User: What is the target, and where does the nanobody sit on it?

Target: MTYQERKGQLVKALADFFEQDYRRIGHAIEVLQEAEKLLTEHPGADAEVLLASALLHDVGIKPSEERLGYNNGQTQEELGPPVASRILQHCGFTSCKIPLVAAIIGNHHSPSRIAAVELEILKQADRVVNRRSA

Starting nanobody: DVQLVESGGGLVQAGGSLRLSCAASGFTVGKYFMYWGRQAPGKGREWVSFILAGSDATAYASSVKGRFTISRDNAKNTLYLQMNNLKPEDTALYYCAKFGSPSDDDFELSWGQGTQVTVSS

Here is the predicted structure of the unmutated complex.
Amino acid sequence: MTYQERKGQLVKALADFFEQDYRRIGHAIEVLQEAEKLLTEHPGADAEVLLASALLHDVGIKPSEERLGYNNGQTQEELGPPVASRILQHCGFTSCKIPLVAAIIGNHHSPSRIAAVELEILKQADRVVNRRSA
Amino acid sequence: DVQLVESGGGLVQAGGSLRLSCAASGFTVGKYFMYWGRQAPGKGREWVSFILAGSDATAYASSVKGRFTISRDNAKNTLYLQMNNLKPEDTALYYCAKFGSPSDDDFELSWGQGTQVTVSS
Repeated sequence: MTYQERKGQLVKALADFFEQDYRRIGHAIEVLQEAEKLLTEHPGADAEVLLASALLHDVGIKPSEERLGYNNGQTQEELGPPVASRILQHCGFTSCKIPLVAAIIGNHHSPSRIAAVELEILKQADRVVNRRSA
Repeated sequence: DVQLVESGGGLVQAGGSLRLSCAASGFTVGKYFMYWGRQAPGKGREWVSFILAGSDATAYASSVKGRFTISRDNAKNTLYLQMNNLKPEDTALYYCAKFGSPSDDDFELSWGQGTQVTVSS
């Protein structure tokens, strides 16, 4: 499966998951666009890992808000990994890469506890997009 | 009737080892995303390792990678955390958690009461 085919598949899965929460869908897509720009500066980064991480980094927000009535970095990092892994497994994502994507999502708010360049790219992309919204 | 019961904690000197167990009832551990988390006094919860649903694929926080090993035994319906080369900063209440519900296809987290691990220097 090509990168562009995987991207389309995961964008559809993201949209199906968030349904009418267009702001969160849009945010994830903007973060991916910034991450793709940064990827050209990091030849050692895995584009497929970054793609999935950028699109799915906020999936923990939905169960946090629905179950707890709030969300914060801790609840997103607890709930994001299982939600993302379920989505990726259903999409037939490269199975040996799923644990790293889930770990990145489980660490995207707190100080880095995962030695992955893709996590740092994600954090930088997310910061760029969030500054535009401020 | 989902239950998760952690055991195997205790007091150990730095450099030592412990094996934590999480006995599960009301569901099959192999079918669910499972993780071990910990909470040090006065701090928030953090995951340290997880294992994917229907898979042997695992992940670890950098602070424990290479020292801790998550595994499960489906015949015993038990999740394990082998902890080697323990350090004082590993002192915490350790708990296992299950994502998902047997009766609902929903985003429920279930966790046990935890088992205390204390590492002295």

Advisor: The target is a metal-dependent phosphohydrolase from Thermodesulfobacteriota. The site is mostly helical, with prolines and other nonpolar residues flanked by charged ones. All structures and binding effects here are computed rather than measured, and may be mistaken. Numbering runs sequentially along each chain, not by an antibody scheme.

User: What does the nanobody substitution F99→W do?

Advisor: F99, in CDR3, rests against the target's L79, P82, V83 and R86. With tryptophan, the design is predicted to bind far worse than the start, which remains the baseline. No reliable pose emerges, perhaps because the larger ring does not fit this patch.

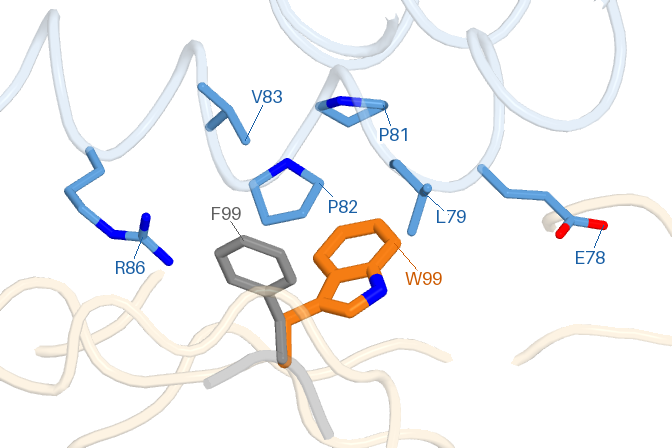
F99→W near target L79, P82, V83 and R86, with the old side chain gray, the new one orange and target residues blue. Dashes in these pictures mark polar contacts in a single prediction; the discussion ignores those that don't recur across predictions.

User: What about A57→L, D106→S and F107→L together?

Advisor: A57, in CDR2, touches target P99. In CDR3, D106 grazes target R86, and F107 lies against target F17 and P63. This design is predicted to bind far better and becomes the baseline.

L57 now reaches target S95 as well as P99, S106 brushes target R67 and R86, and L107 keeps only target P63. Elsewhere, the binder's W47 gains target I114 and its L109 gains target E78, while its F50 loses target P81. The longer side chain at 57 may cover more nonpolar surface, but no substitution can take the credit alone.

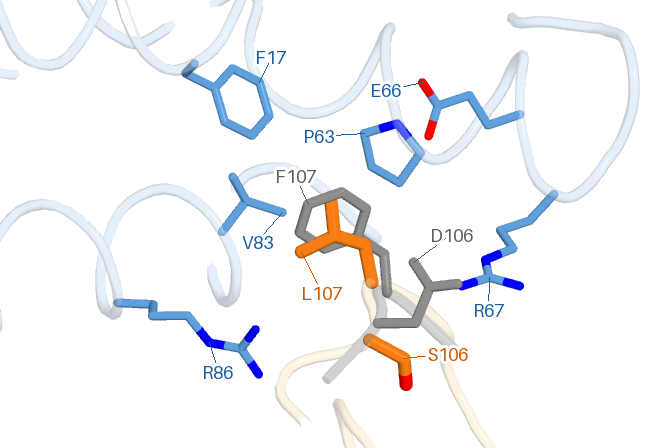
F107→L and D106→S near target F17, P63, R67 and R86.

User: And A59→M?

Advisor: A59, in CDR2, also sits against target P99. Methionine here is predicted to bind far worse than the new baseline, with no dependable placement. There is probably room for only a small side chain.

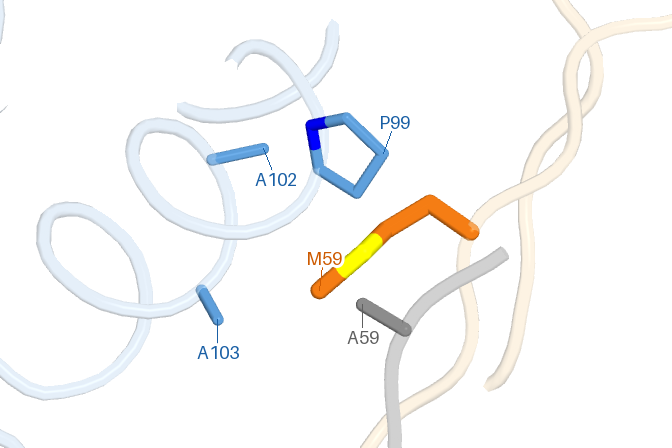
A59→M beside target P99, A102 and A103.

User: How do Y35→E, F99→Y and D105→S fare?

Advisor: Y35, in CDR1, hydrogen-bonds to the backbone of target E78 and contacts E78 and P82. F99 covers the patch around target V83, and D105, in CDR3, skims target R86. The combination is predicted to bind far worse, leaving the pose uncertain. Glutamate might repel target E78, though the effects cannot be separated.

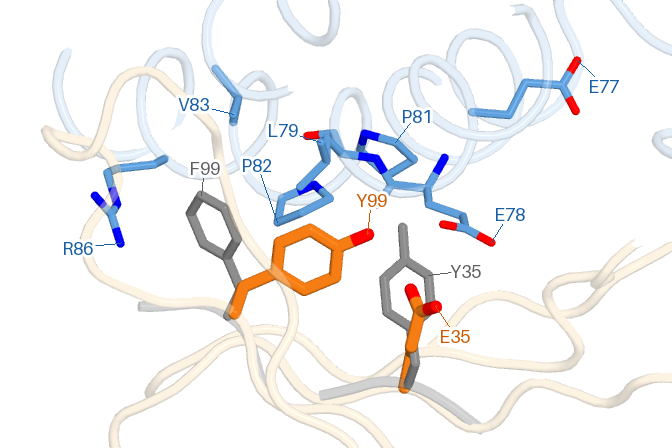
F99→Y and Y35→E, overlaid on the baseline pose, near target E78, P82 and V83.

User: What happens with F33→G, F99→V and L107→Y?

Advisor: F33, in CDR1, lies over target P81, P82 and S85. F99 shares target P82, and L107 meets target P63. The design is predicted to bind far worse and has no clear pose. Removing two phenyl rings plausibly strips away much of the packing around that helix.

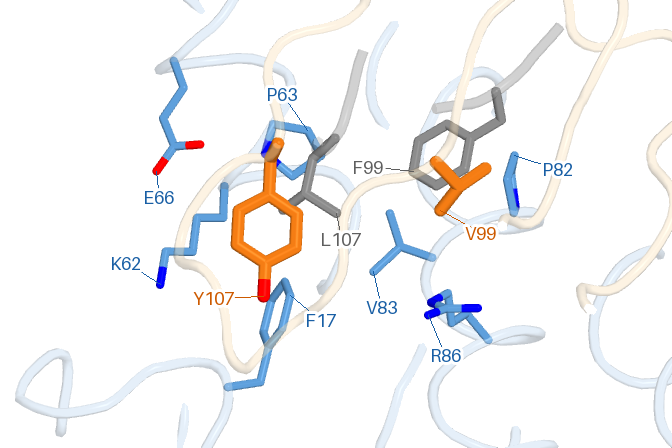
L107→Y and F99→V near target P63, P82 and V83.

User: And Y35→L, A53→R and L107→R?

Advisor: Y35 bonds to target E78, the backbone of CDR2's A53 bonds to target Q89, and L107 touches target P63. This set is predicted to bind far worse, without a trustworthy complex. Losing the tyrosine's hydrogen bond or bringing positive charge near target R67 and R86 could each contribute.

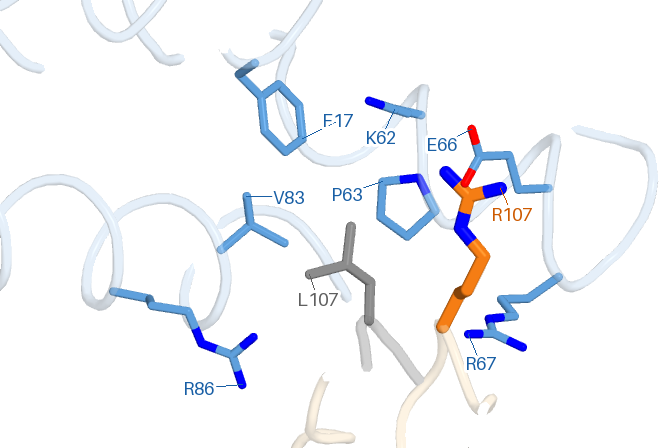
L107→R, overlaid on the baseline pose, near target P63, R67 and R86.

User: What of F50→V, F99→L and E108→W?

Advisor: F50, in CDR2, covers target A102 and A103, and F99 covers the target's V83 patch. E108, in CDR3, forms a salt bridge with target R67. The result is predicted to bind far worse, and its contacts are unresolved. Two aromatic rings and a charge pair disappear at once, and any of them might matter.

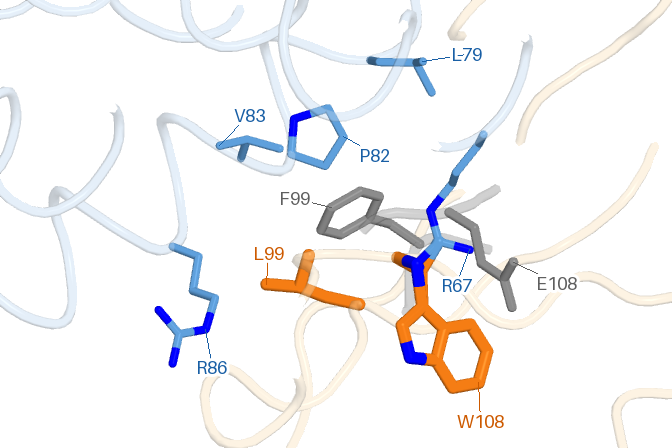
F99→L and E108→W near target R67, L79 and V83.

User: How about F33→V, L52→H and F99→L?

Advisor: Both phenylalanines contact target P82, while L52, in CDR2, nestles against target S85, I98 and P99. The nanobody is predicted to bind far worse. It adopts a different pose, in which V33 grazes target L100, H52 brushes target L100, A115 and A116, and L99 meets target K97. The original packing seems too depleted to hold it in place.

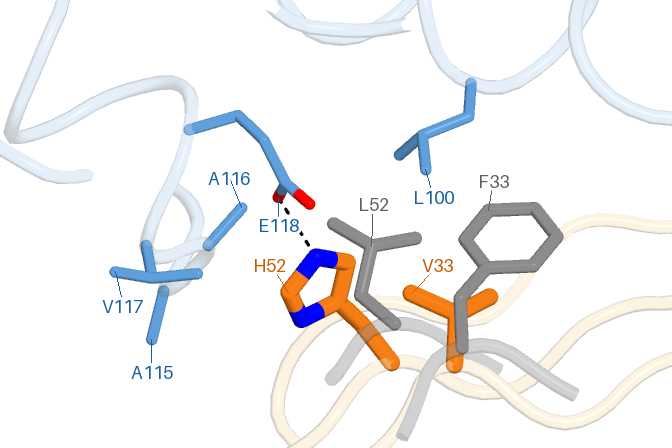
L52→H and F33→V, with the old binder overlaid on the variant's pose, near target L100, A115 and A116.

User: What does F50→Y do alone?

Advisor: F50 faces the target's A102 and A103. With just a hydroxyl added, the design is predicted to bind far worse. No convincing pose appears, which suggests a close, nonpolar fit with no place for that group.

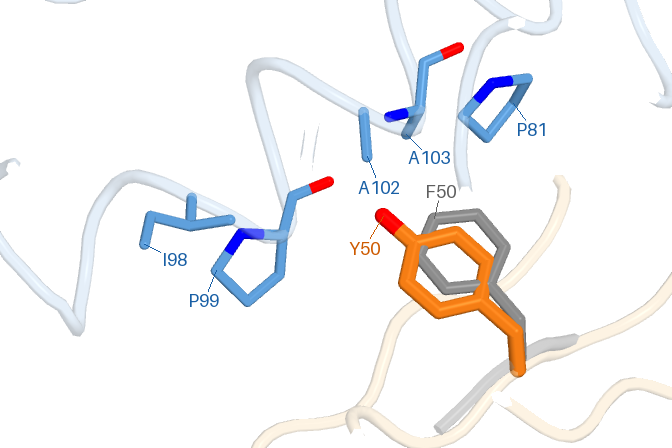
F50→Y, overlaid on the baseline pose, beside target A102 and A103.

User: And L107→N?

Advisor: L107 leans on target P63. The asparagine variant is predicted to bind far worse and cannot be placed reliably. A neutral amide may give up leucine's nonpolar contact without supplying anything in return.

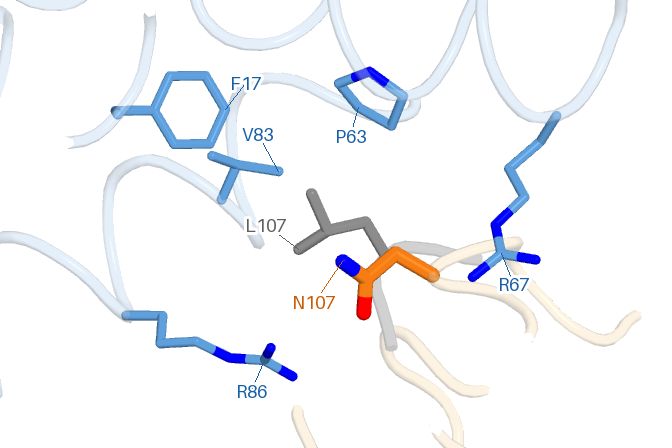
L107→N, overlaid on the baseline pose, near target P63 and R86.

User: What about F33→W, Y35→R and L52→T?

Advisor: F33 and Y35 meet at target P82, and L52 spans target S85, I98 and P99. Together these substitutions are predicted to bind far worse, with no settled pose. Crowding at 33, a lost hydrogen bond at 35 and thinner packing at 52 are all possible causes.

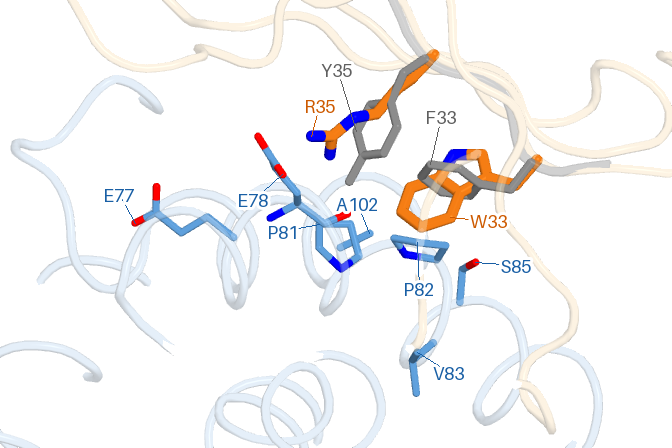
F33→W and Y35→R, overlaid on the baseline pose, near target E78, P81 and P82.

User: How does L52→K compare?

Advisor: L52 touches target S85 and the nonpolar I98 and P99. With lysine, the nanobody is predicted to bind far worse, and its position is unclear. Burying a charge against that surface is probably costly.

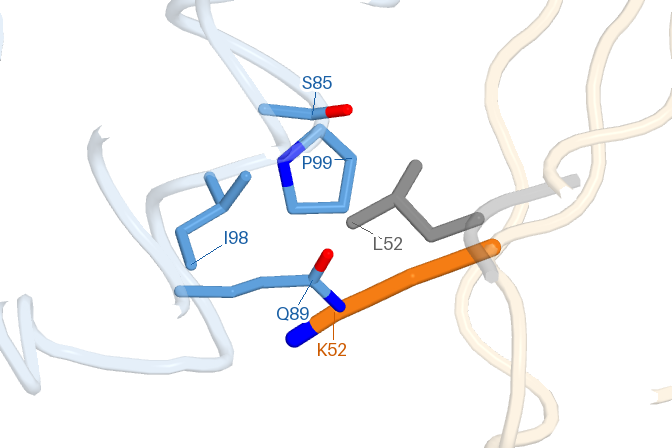
L52→K, overlaid on the baseline pose, near target S85, I98 and P99.

User: And Y35→V?

Advisor: Y35 contacts target E78 and P82 and bonds to the E78 backbone. This design is predicted to bind far worse, yielding no credible pose. Valine is short and has no hydroxyl, so it likely loses both packing and the hydrogen bond.

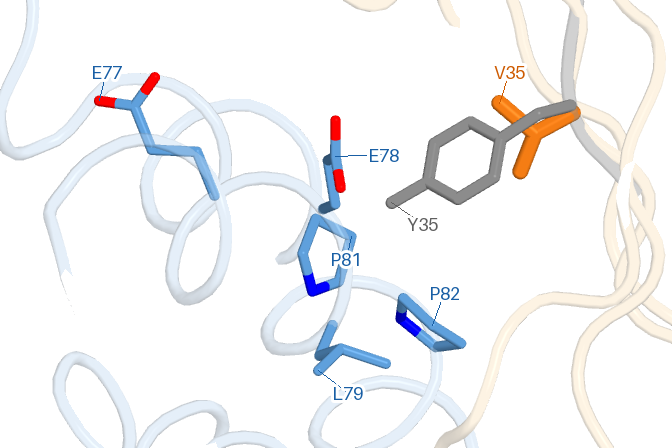
Y35→V, overlaid on the baseline pose, near target E78 and P82.

User: What does L107→D do?

Advisor: L107 rests against target P63. The aspartate design is predicted to bind better and becomes the baseline. D107 keeps that contact and adds a salt bridge to target R86, while the binder's F99 loses its contact with that arginine. Since the similarly sized asparagine fares far worse, the negative charge is the likely benefit.

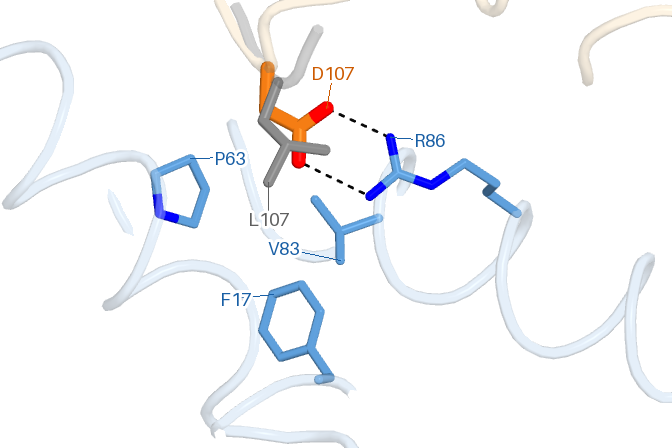
L107→D near target P63, V83 and R86.

User: How about F50→S?

Advisor: F50 still covers target A102 and A103. Against the updated baseline, serine is predicted to bind far worse, with no well-defined complex. A small polar side chain presumably leaves those alanines uncovered.

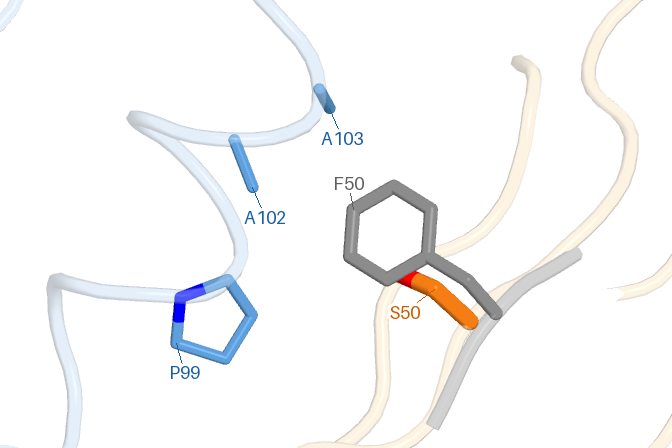
F50→S beside target P99, A102 and A103.

User: And F33→W, S106→G and D107→P?

Advisor: F33 lies on target P81, P82 and S85, S106 grazes target R67, and D107 touches target P63 and pairs with R86. The design is predicted to bind far worse and lacks a reliable pose. Proline cannot form the salt bridge, glycine and proline may reshape CDR3, and tryptophan may crowd the helix.

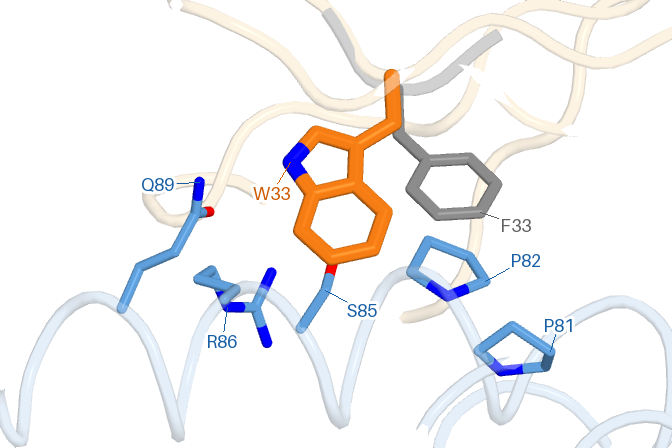
F33→W, overlaid on the baseline pose, near target P81, P82 and S85.

User: What happens with F50→L?

Advisor: F50 presents its ring to target A102 and A103. The leucine variant is predicted to bind far worse, again with uncertain placement. Taken with tyrosine and serine, this suggests the position needs a flat ring as well as nonpolar character.

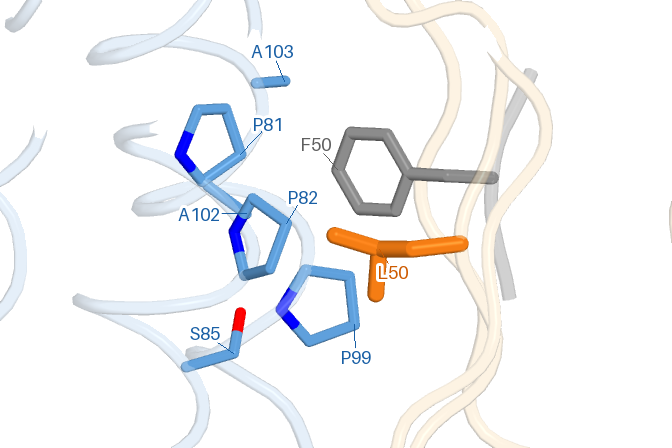
F50→L near target P81, A102 and A103.

User: What about F33→M, Y35→R and S106→T?

Advisor: F33 and Y35 both contact target P81 and P82 in this baseline, Y35 also bonds to target E78, and S106 skims target R67. The trio is predicted to bind far worse. No firm contacts are available to explain why, though losing both CDR1 rings is a plausible cause.

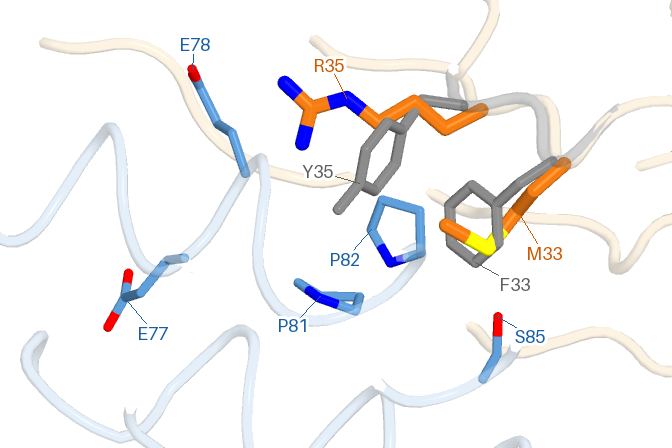
F33→M and Y35→R, overlaid on the baseline pose, near target E78, P81 and P82.

User: Which design ranks highest overall?

Advisor: The one carrying A57→L, D106→S and F107→D relative to the start. It is predicted to bind far better than the starting nanobody, with a confidently modelled interface.

Final sequence: DVQLVESGGGLVQAGGSLRLSCAASGFTVGKYFMYWGRQAPGKGREWVSFILAGSDLTAYASSVKGRFTISRDNAKNTLYLQMNNLKPEDTALYYCAKFGSPSDDSDELSWGQGTQVTVSS

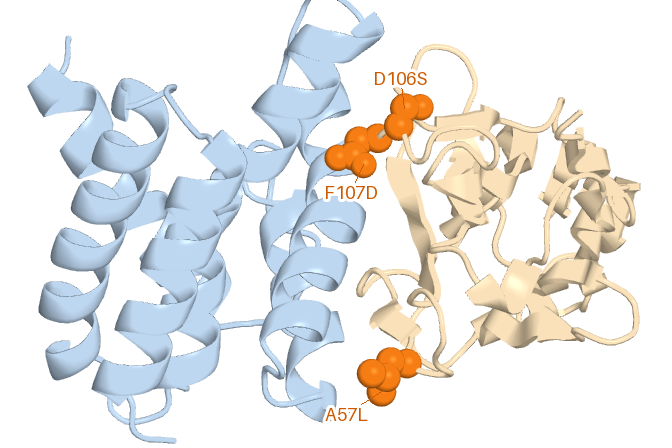
The final complex, with the target pale blue, the binder pale orange and side chains that differ from the start as orange spheres.

User: What does this target want from a binder?

Advisor: The predictions favor a closely fitted aromatic core, with the binder's F33, Y35 and F99 around target P82 and its F50 over target A102 and A103. Support for F33 is less direct, because it never changes alone. In CDR2, they favor nonpolar L52 against target I98 and small A59 against target P99. Binder L57 and S106 belong to the best design, but their separate contributions are unknown.

Around that core, they favor complementary charge, most clearly binder D107 opposite target R86. The modelled framework also takes part, with R45 pairing with target E78, E46 pairing with target R113, and W47 lying on target A103, G106 and I114, although no substitution tests these.

The predictions argue against extra bulk at binder positions 59 and 99, a positive charge at 52, a short side chain at 35, a neutral amide at 107, and shrinking or adding polarity to the phenylalanine at 50.